# Mutating a minibinder against an alkaline-shock protein

The site on this alkaline-shock protein from Alicyclobacillaceae poses a mixed chemical problem. An exposed strand edge offers backbone groups that need hydrogen-bond partners, the helices beside it present a largely hydrophobic surface, and a loop at one end places a phenylalanine next to a glutamate. A binder has to accommodate all three in one pose. The structures and binding effects described here are all computational predictions, not measurements.

Target sequence: MATTITSEFGKITIADDVIATAAGMAALDCYGLAGMAPRRAMRDGISTLLNRENPGRGVDVRSTGEGLTVDLSIVVSYGTRIPEVAANLREKVSYTLREIFGIETERINISVQGVKVLGDR

Starting binder, 83 residues: SSEAEKFMLKARRAFKRLQRIVRDLESLLRAIKKEPEGGKVLDEFERKGINPWEIELFPDGEMKVVISPKLPKDIRELLEAII

Predicted starting complex, target first:
Amino acid sequence: MATTITSEFGKITIADDVIATAAGMAALDCYGLAGMAPRRAMRDGISTLLNRENPGRGVDVRSTGEGLTVDLSIVVSYGTRIPEVAANLREKVSYTLREIFGIETERINISVQGVKVLGDR
Amino acid sequence: SSEAEKFMLKARRAFKRLQRIVRDLESLLRAIKKEPEGGKVLDEFERKGINPWEIELFPDGEMKVVISPKLPKDIRELLEAII
Repeated sequence: MATTITSEFGKITIADDVIATAAGMAALDCYGLAGMAPRRAMRDGISTLLNRENPGRGVDVRSTGEGLTVDLSIVVSYGTRIPEVAANLREKVSYTLREIFGIETERINISVQGVKVLGDR
Repeated sequence: SSEAEKFMLKARRAFKRLQRIVRDLESLLRAIKKEPEGGKVLDEFERKGINPWEIELFPDGEMKVVISPKLPKDIRELLEAII
């Protein structure tokens, strides 16, 4: 659907796909993240790590009257502290959406789909 | 650079342009609101819940800016010049 930002004399409407892509790109910059995962991979029995061109497909965006909820499906790197990765991820995504779009996030939910050894190991 | 970096740069540039347009539209409308005739028009818009402007941002970075056709022609032309 879409997120709306209201101004004194007008409004801005931002498509959810725009927000999801920006959030996914921001997430891929976080230390300890091996990648994004499709939210429905477990349902189909297929596990696919999203590349840098499609990280938004691991992100679900829901806009309510109370605010913006962002759901991230991630795969973490082996040997990382998941709580620290999650905290950094929340901070990075929240900052990116505020910095680029001026949007405040109500909730950022993180689903860890797995653990992976980095590609050069 | 990767496709991801190109996307983020494009998105940042598009939204900065959007922010400049909104800032200028809002500043001009505030000035118009202080004048007797313009203030009357904008008070009517507020009472009726009609936005003088609306902007939609699409996934490809395209921006659709709509200036209300219900505004007087002279006001519409001033706002459209900002875009």

In the starting model, the binder's first strand pairs with the target's edge, I55 and L57 making backbone hydrogen bonds to target K11, T13 and A15. The binder's first helix lies alongside. Its F7, M8 and F15 cover a patch formed by target T21, A22, M25, I100 and F101, while its E26, L29, R30 and K33 gather around the target loop carrying E8 and F9. Each round mutates the parent sequence, meaning the best binder so far, and is judged against it.

Round 1. I55V/F58Y leaves predicted binding unchanged, and the parent sequence stays. Both positions lie in the binder's first strand. Valine, β-branched like isoleucine and well suited to a strand, keeps the backbone bonds to target K11 and T13 and rests against I12. Tyrosine at 58 only grazes target V18, as the phenylalanine does.

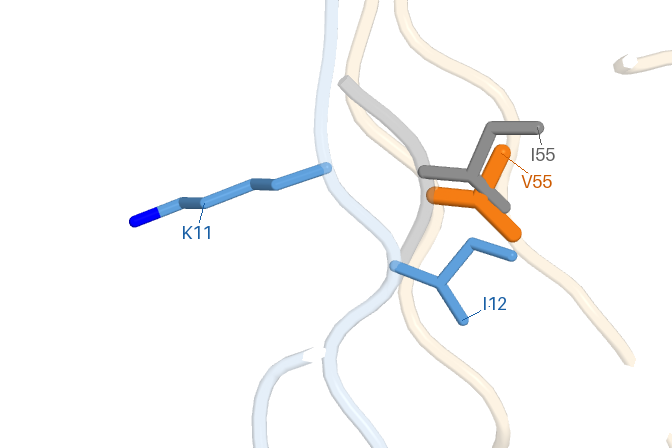
I55V beside target K11 and I12, with the old side chain in gray, the new one in orange and target residues in blue. Each close-up shows one of several predicted models, with close polar atoms joined by dashes; the text counts only contacts that most of the models share.

Round 2. L57A is predicted to be neutral and is not kept. The leucine, in the first strand, lies against target I14 and F101 and bonds through its backbone to T13 and A15. Alanine retains only the bond to T13. That these losses carry no evident cost suggests that the leucine's bulk is dispensable in this background.

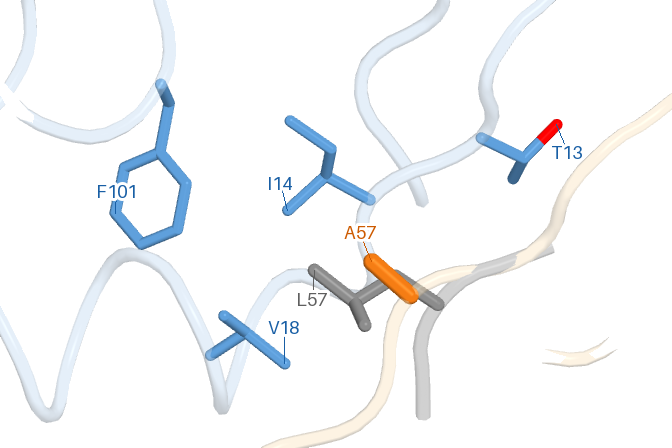
L57A with target T13, I14, V18 and F101.

Round 3. With E3N, predicted binding is unchanged, so the mutation is set aside. The glutamate near the start of the first helix has no stable partner, whereas asparagine hydrogen-bonds to target E53. Binder W53 also gains a backbone bond to target K11. An exposed bond at a helix end competes with water, which may be why the asparagine adds so little.

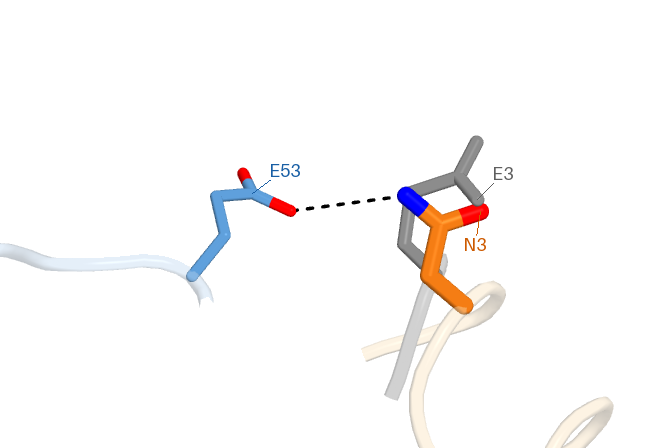
E3N with target E53.

Round 4. E26M improves predicted binding and enters the parent sequence. This first-helix glutamate hydrogen-bonds to target S7 and the backbone of E8 and F9, but in doing so holds its negative charge near that of target E8. Methionine gives up the bonds and simply leans on E8. Relief of repulsion, and of the cost of dehydrating a carboxylate, is a plausible explanation. Contacts also shift along the helix: binder F7, A11 and F15 pick up target N54, M25 and A22 respectively, while binder L18 and V22 leave target I12.

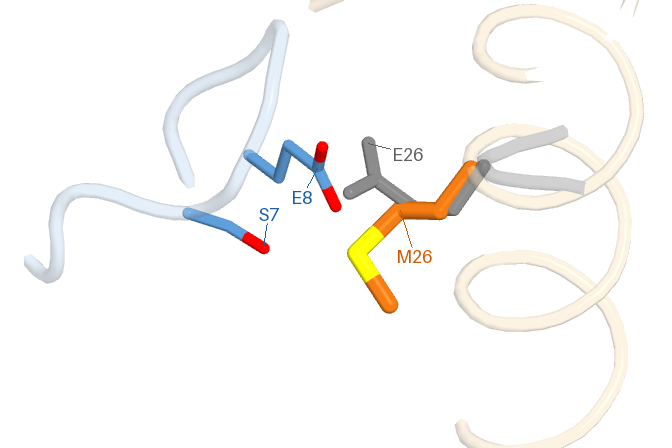
E26M with target S7 and E8, the old binder superimposed on the new pose.

Round 5. R30N/F58W is predicted to be deleterious and is dropped. R30, in the first helix, lies across target E8 and F9 and forms a salt bridge with E8; the shorter, neutral asparagine keeps only the F9 contact. Strand position 58 skims target A15 and V18 with either ring. The lost salt bridge is the likelier cause, although the two mutations are not tested separately.

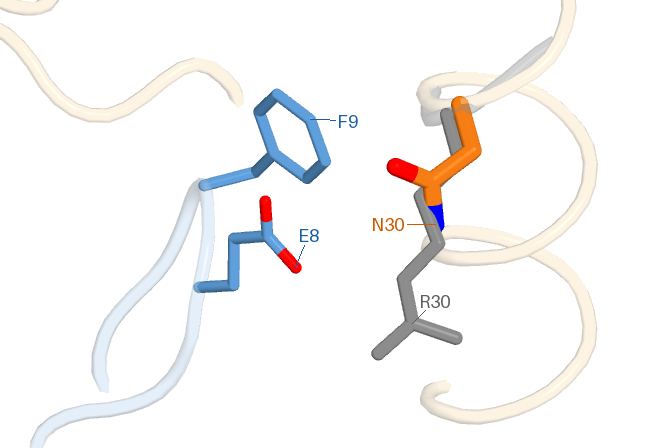
R30N with target E8 and F9, the old binder overlaid on the new pose.

Round 6. Q19H/E54L reduces predicted binding, and the parent sequence stands. From the first helix, Q19 hydrogen-bonds to the backbone of target E99 and touches I100, and histidine maintains neither interaction. Leucine at strand position 54 still meets target K11 but no longer offers that lysine an opposite charge. Either change could be responsible.

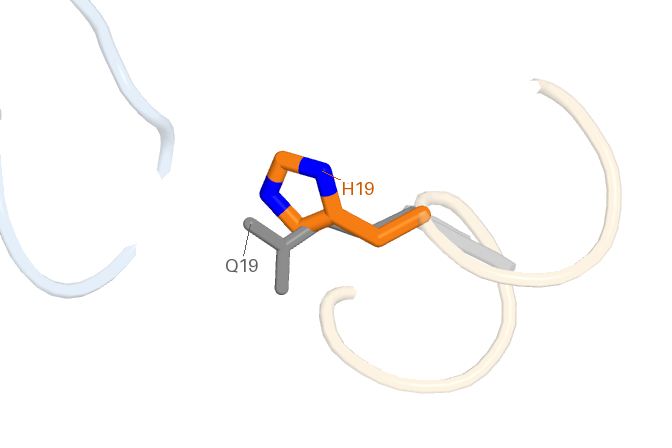
Q19H, with the old binder superimposed on the new pose and no target residue near enough to draw.

Round 7. For E62T, predicted binding is reduced, so the glutamate stays. Neither residue at this second-strand position makes a lasting contact with the target. The first helix trades several contacts, losing those gained in round 4 while binder R12 forms a salt bridge with target E99, but nothing at the mutated site explains the result.

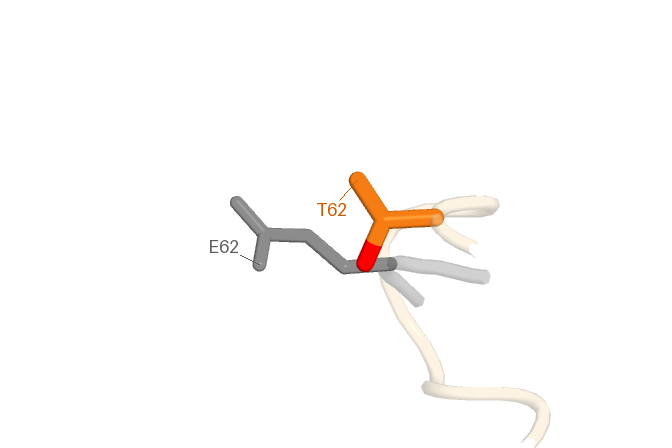
E62T, with no target residue close enough to be shown.

Round 8. W53F is predicted to be strongly deleterious and is not adopted. In the first strand, the tryptophan spreads over target S7, F9, G10, K11 and I12, hydrogen-bonds to the backbone of E8 and F9, and pairs its own backbone with F9 and K11. Phenylalanine keeps only the packing against F9 and G10 and the backbone bond to K11, and binder R30 loses its packing against target E8. In this parent sequence, a smaller ring with no hydrogen-bond donor appears to hold the loop less well.

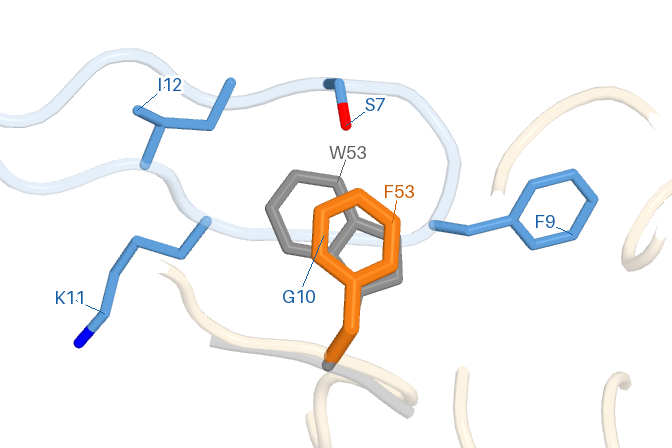
W53F with target S7, F9, G10, K11 and I12, the old binder overlaid on the new pose.

Round 9. G61M is predicted to be beneficial and joins E26M in the parent sequence. Glycine in the second strand offers the target no steady contact, whereas methionine reaches V18 and T21 on the target helix. A flexible, nonpolar side chain suits their methyl groups and probably extends the buried surface. Binder M8 also gains a contact with target P55.

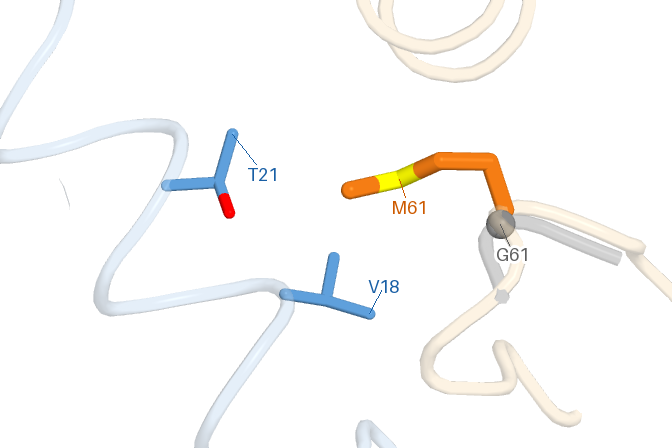
G61M with target V18 and T21.

Round 10. Q19E reduces predicted binding and is discarded. Glutamate has nearly the shape of glutamine but cannot donate a hydrogen bond, and both the bond to the target E99 backbone and the contact with I100 disappear. Placing a negative charge near the acidic E99 may add a penalty of its own, so the result need not mean that the hydrogen bond is essential.

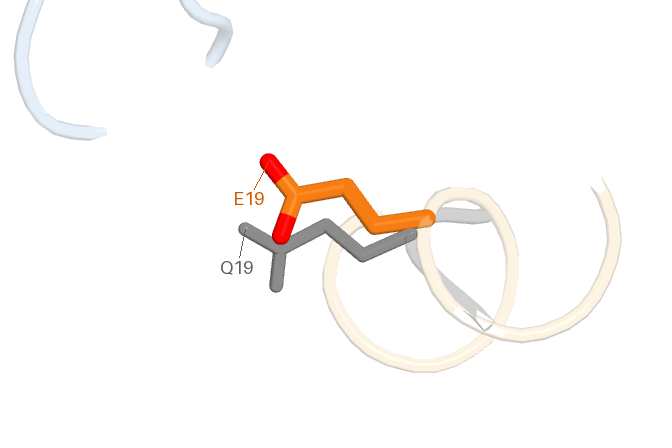
Q19E, the old binder superimposed on the new pose, with no target residue within drawing range.

Round 11. With P52K/E54K, predicted binding is sharply reduced, and neither mutation is kept. In the parent sequence, P52 sits against target F9 from the loop before the first strand, and E54 lies against target K11. The variant cannot be placed reliably on the target, so its contacts are unknown. Two new positive charges near target K11 could be repulsive, and losing the proline could loosen the binder's loop.

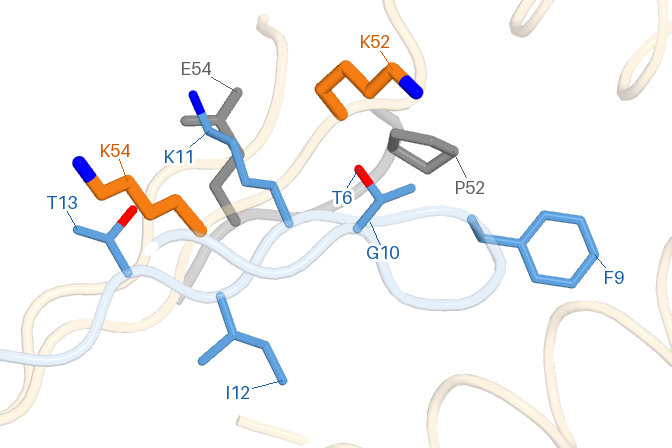
P52K/E54K, with the variant overlaid on the earlier design's pose beside target T6, F9, G10, K11, I12 and T13.

Round 12. E56Q is predicted to be deleterious, leaving the parent sequence as it is. The first-strand glutamate rests on target T13, which glutamine scarcely reaches. Binder M8 also loses target P55, although binder W53 regains a hydrogen bond to the target F9 backbone. These small shifts give no clear explanation.

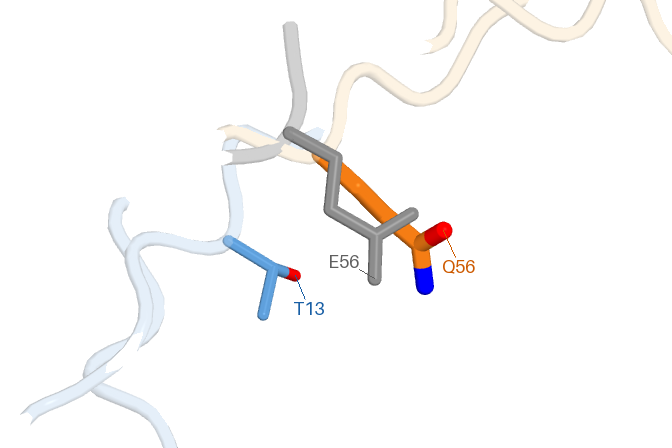
E56Q with target T13.

Round 13. L57N greatly reduces predicted binding and is rejected. Leucine here sits against target I14 and V18, with its backbone bonded to T13 and A15. Asparagine loses those bonds and merely brushes target A15, D17 and V18. Since alanine is tolerated in round 2, albeit in an earlier parent sequence, polarity seems a greater problem than lost bulk. An amide among nonpolar side chains is costly to bury and may pull this end of the strand out of its pairing.

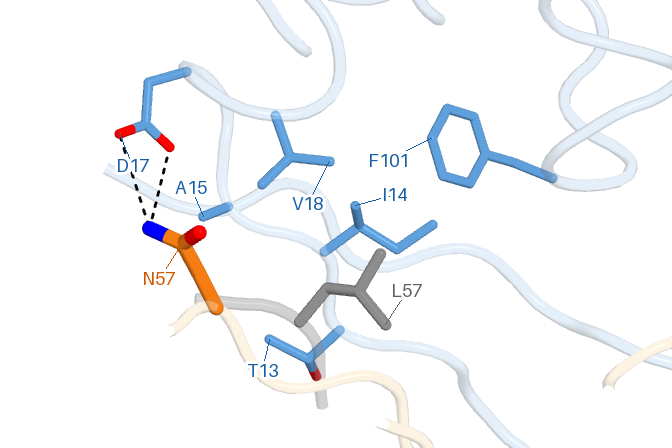
L57N with target T13, I14, A15, D17, V18 and F101.

Round 14. Predicted binding is reduced by P52I, so the loop keeps its proline. Isoleucine preserves the contact with target F9 and even adds a backbone hydrogen bond to it, so the local contacts do not account for the loss. Further away, binder M8, R12 and F15 lose target P55, M25 and V18 respectively as other helix contacts form. Proline's rigidity may help to set the overall pose.

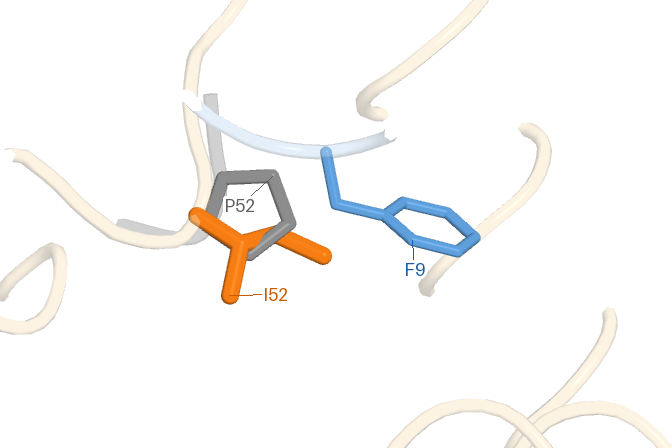
P52I with target F9, the old binder superimposed on the new pose.

Round 15. R30F/K33H is predicted to be severely deleterious and is not carried forward. Both original helix residues lie against target F9, and R30 also forms the salt bridge with target E8. Rings might seem good partners for F9, yet no dependable bound arrangement emerges. As in round 5, removing positive charge near target E8 is a reasonable suspect, though the effect cannot be assigned to either mutation.

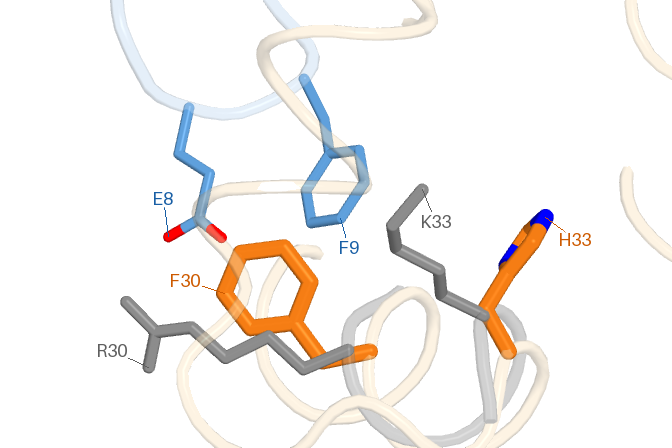
R30F/K33H with target E8 and F9, the variant overlaid on the earlier design's pose.

Round 16. Q19P/W53F improves predicted binding, and both mutations pass into the parent sequence. Proline gives up the hydrogen bond to target E99 and makes only glancing contact with E99 and I100. F53 covers less of the target than tryptophan, just F9 and G10, but its backbone now pairs with F9 as well as K11. Binder F15, V22 and M26 gain target T21, I12 and F9 respectively. Proline within a helix tends to bend it, which might let this helix settle around the smaller ring. That remains an inference: Q19P is not tested alone, and the comparison with W53F in round 8 is complicated by the arrival of M61.

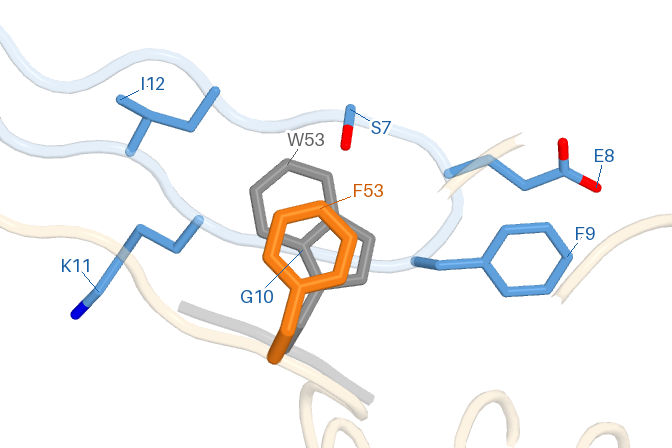
W53F with target S7, E8, F9, G10, K11 and I12.

Round 17. P19I is predicted to be neutral, and the proline is retained. Isoleucine makes fuller contact with target I100, while binder F15 loses target T21 and M25, so gain and loss may cancel. The tolerance of isoleucine argues against a proline-specific bend being necessary for the previous improvement.

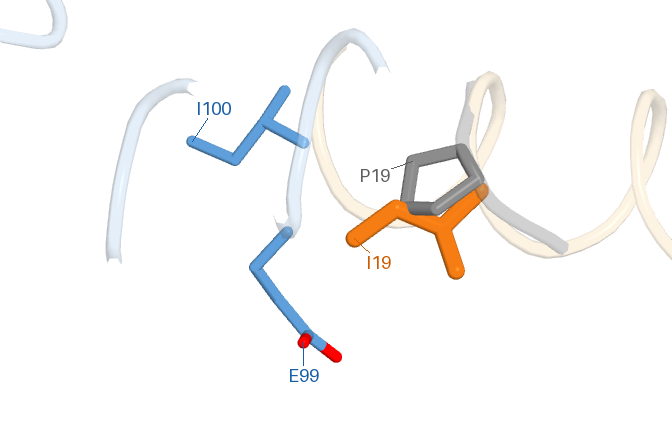
P19I with target E99 and I100.

The best design overall is that of round 16. It carries Q19P/E26M/W53F/G61M, its interface is modelled with confidence, and its predicted binding is greatly improved over the start.

Final binder: SSEAEKFMLKARRAFKRLPRIVRDLMSLLRAIKKEPEGGKVLDEFERKGINPFEIELFPDMEMKVVISPKLPKDIRELLEAII

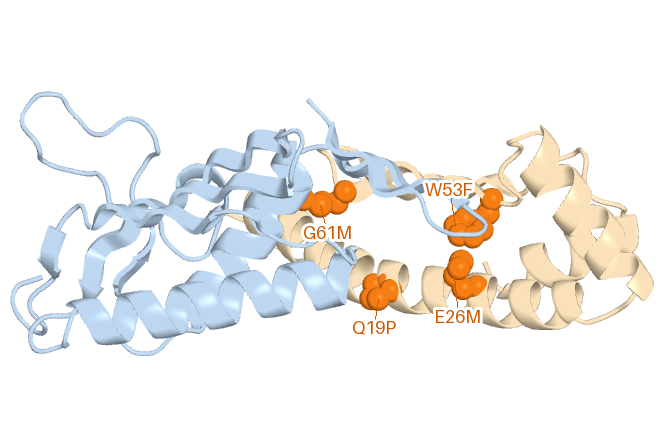
The final complex, with the target in pale blue, the binder in pale orange and the side chains changed by Q19P/E26M/W53F/G61M as orange spheres.

The predictions favor a binder that pairs a strand with the target's edge and covers the neighboring surface with nonpolar side chains. Binder positions 53, 55 and 57 supply the backbone bonds to target F9, K11, T13 and A15. Position 55 accepts isoleucine or valine, and 57 is best kept nonpolar, with alanine tolerated in the starting background. Position 53 is aromatic throughout, but which ring is preferred depends on the surrounding sequence. Over the target helices, binder F15 spans the patch from V18 to M25 together with I100 and F101, and methionine at 61 adds cover on target V18 and T21.

Around target E8 and F9, the models favor an uncharged methionine at binder position 26, proline at 52, and long, basic side chains at 30 and 33, although the evidence for those two comes from paired mutations. Position 19 takes proline or isoleucine alongside F53, whereas glutamate there is unfavorable alongside W53. The changes to avoid, on these predictions, are a polar amide at 57, an acid facing target E8, lysines at both 52 and 54 near target K11, and removal of the positive charge beside the target loop. Binder E56 and E62 are also worth keeping, even though their contacts do not show why.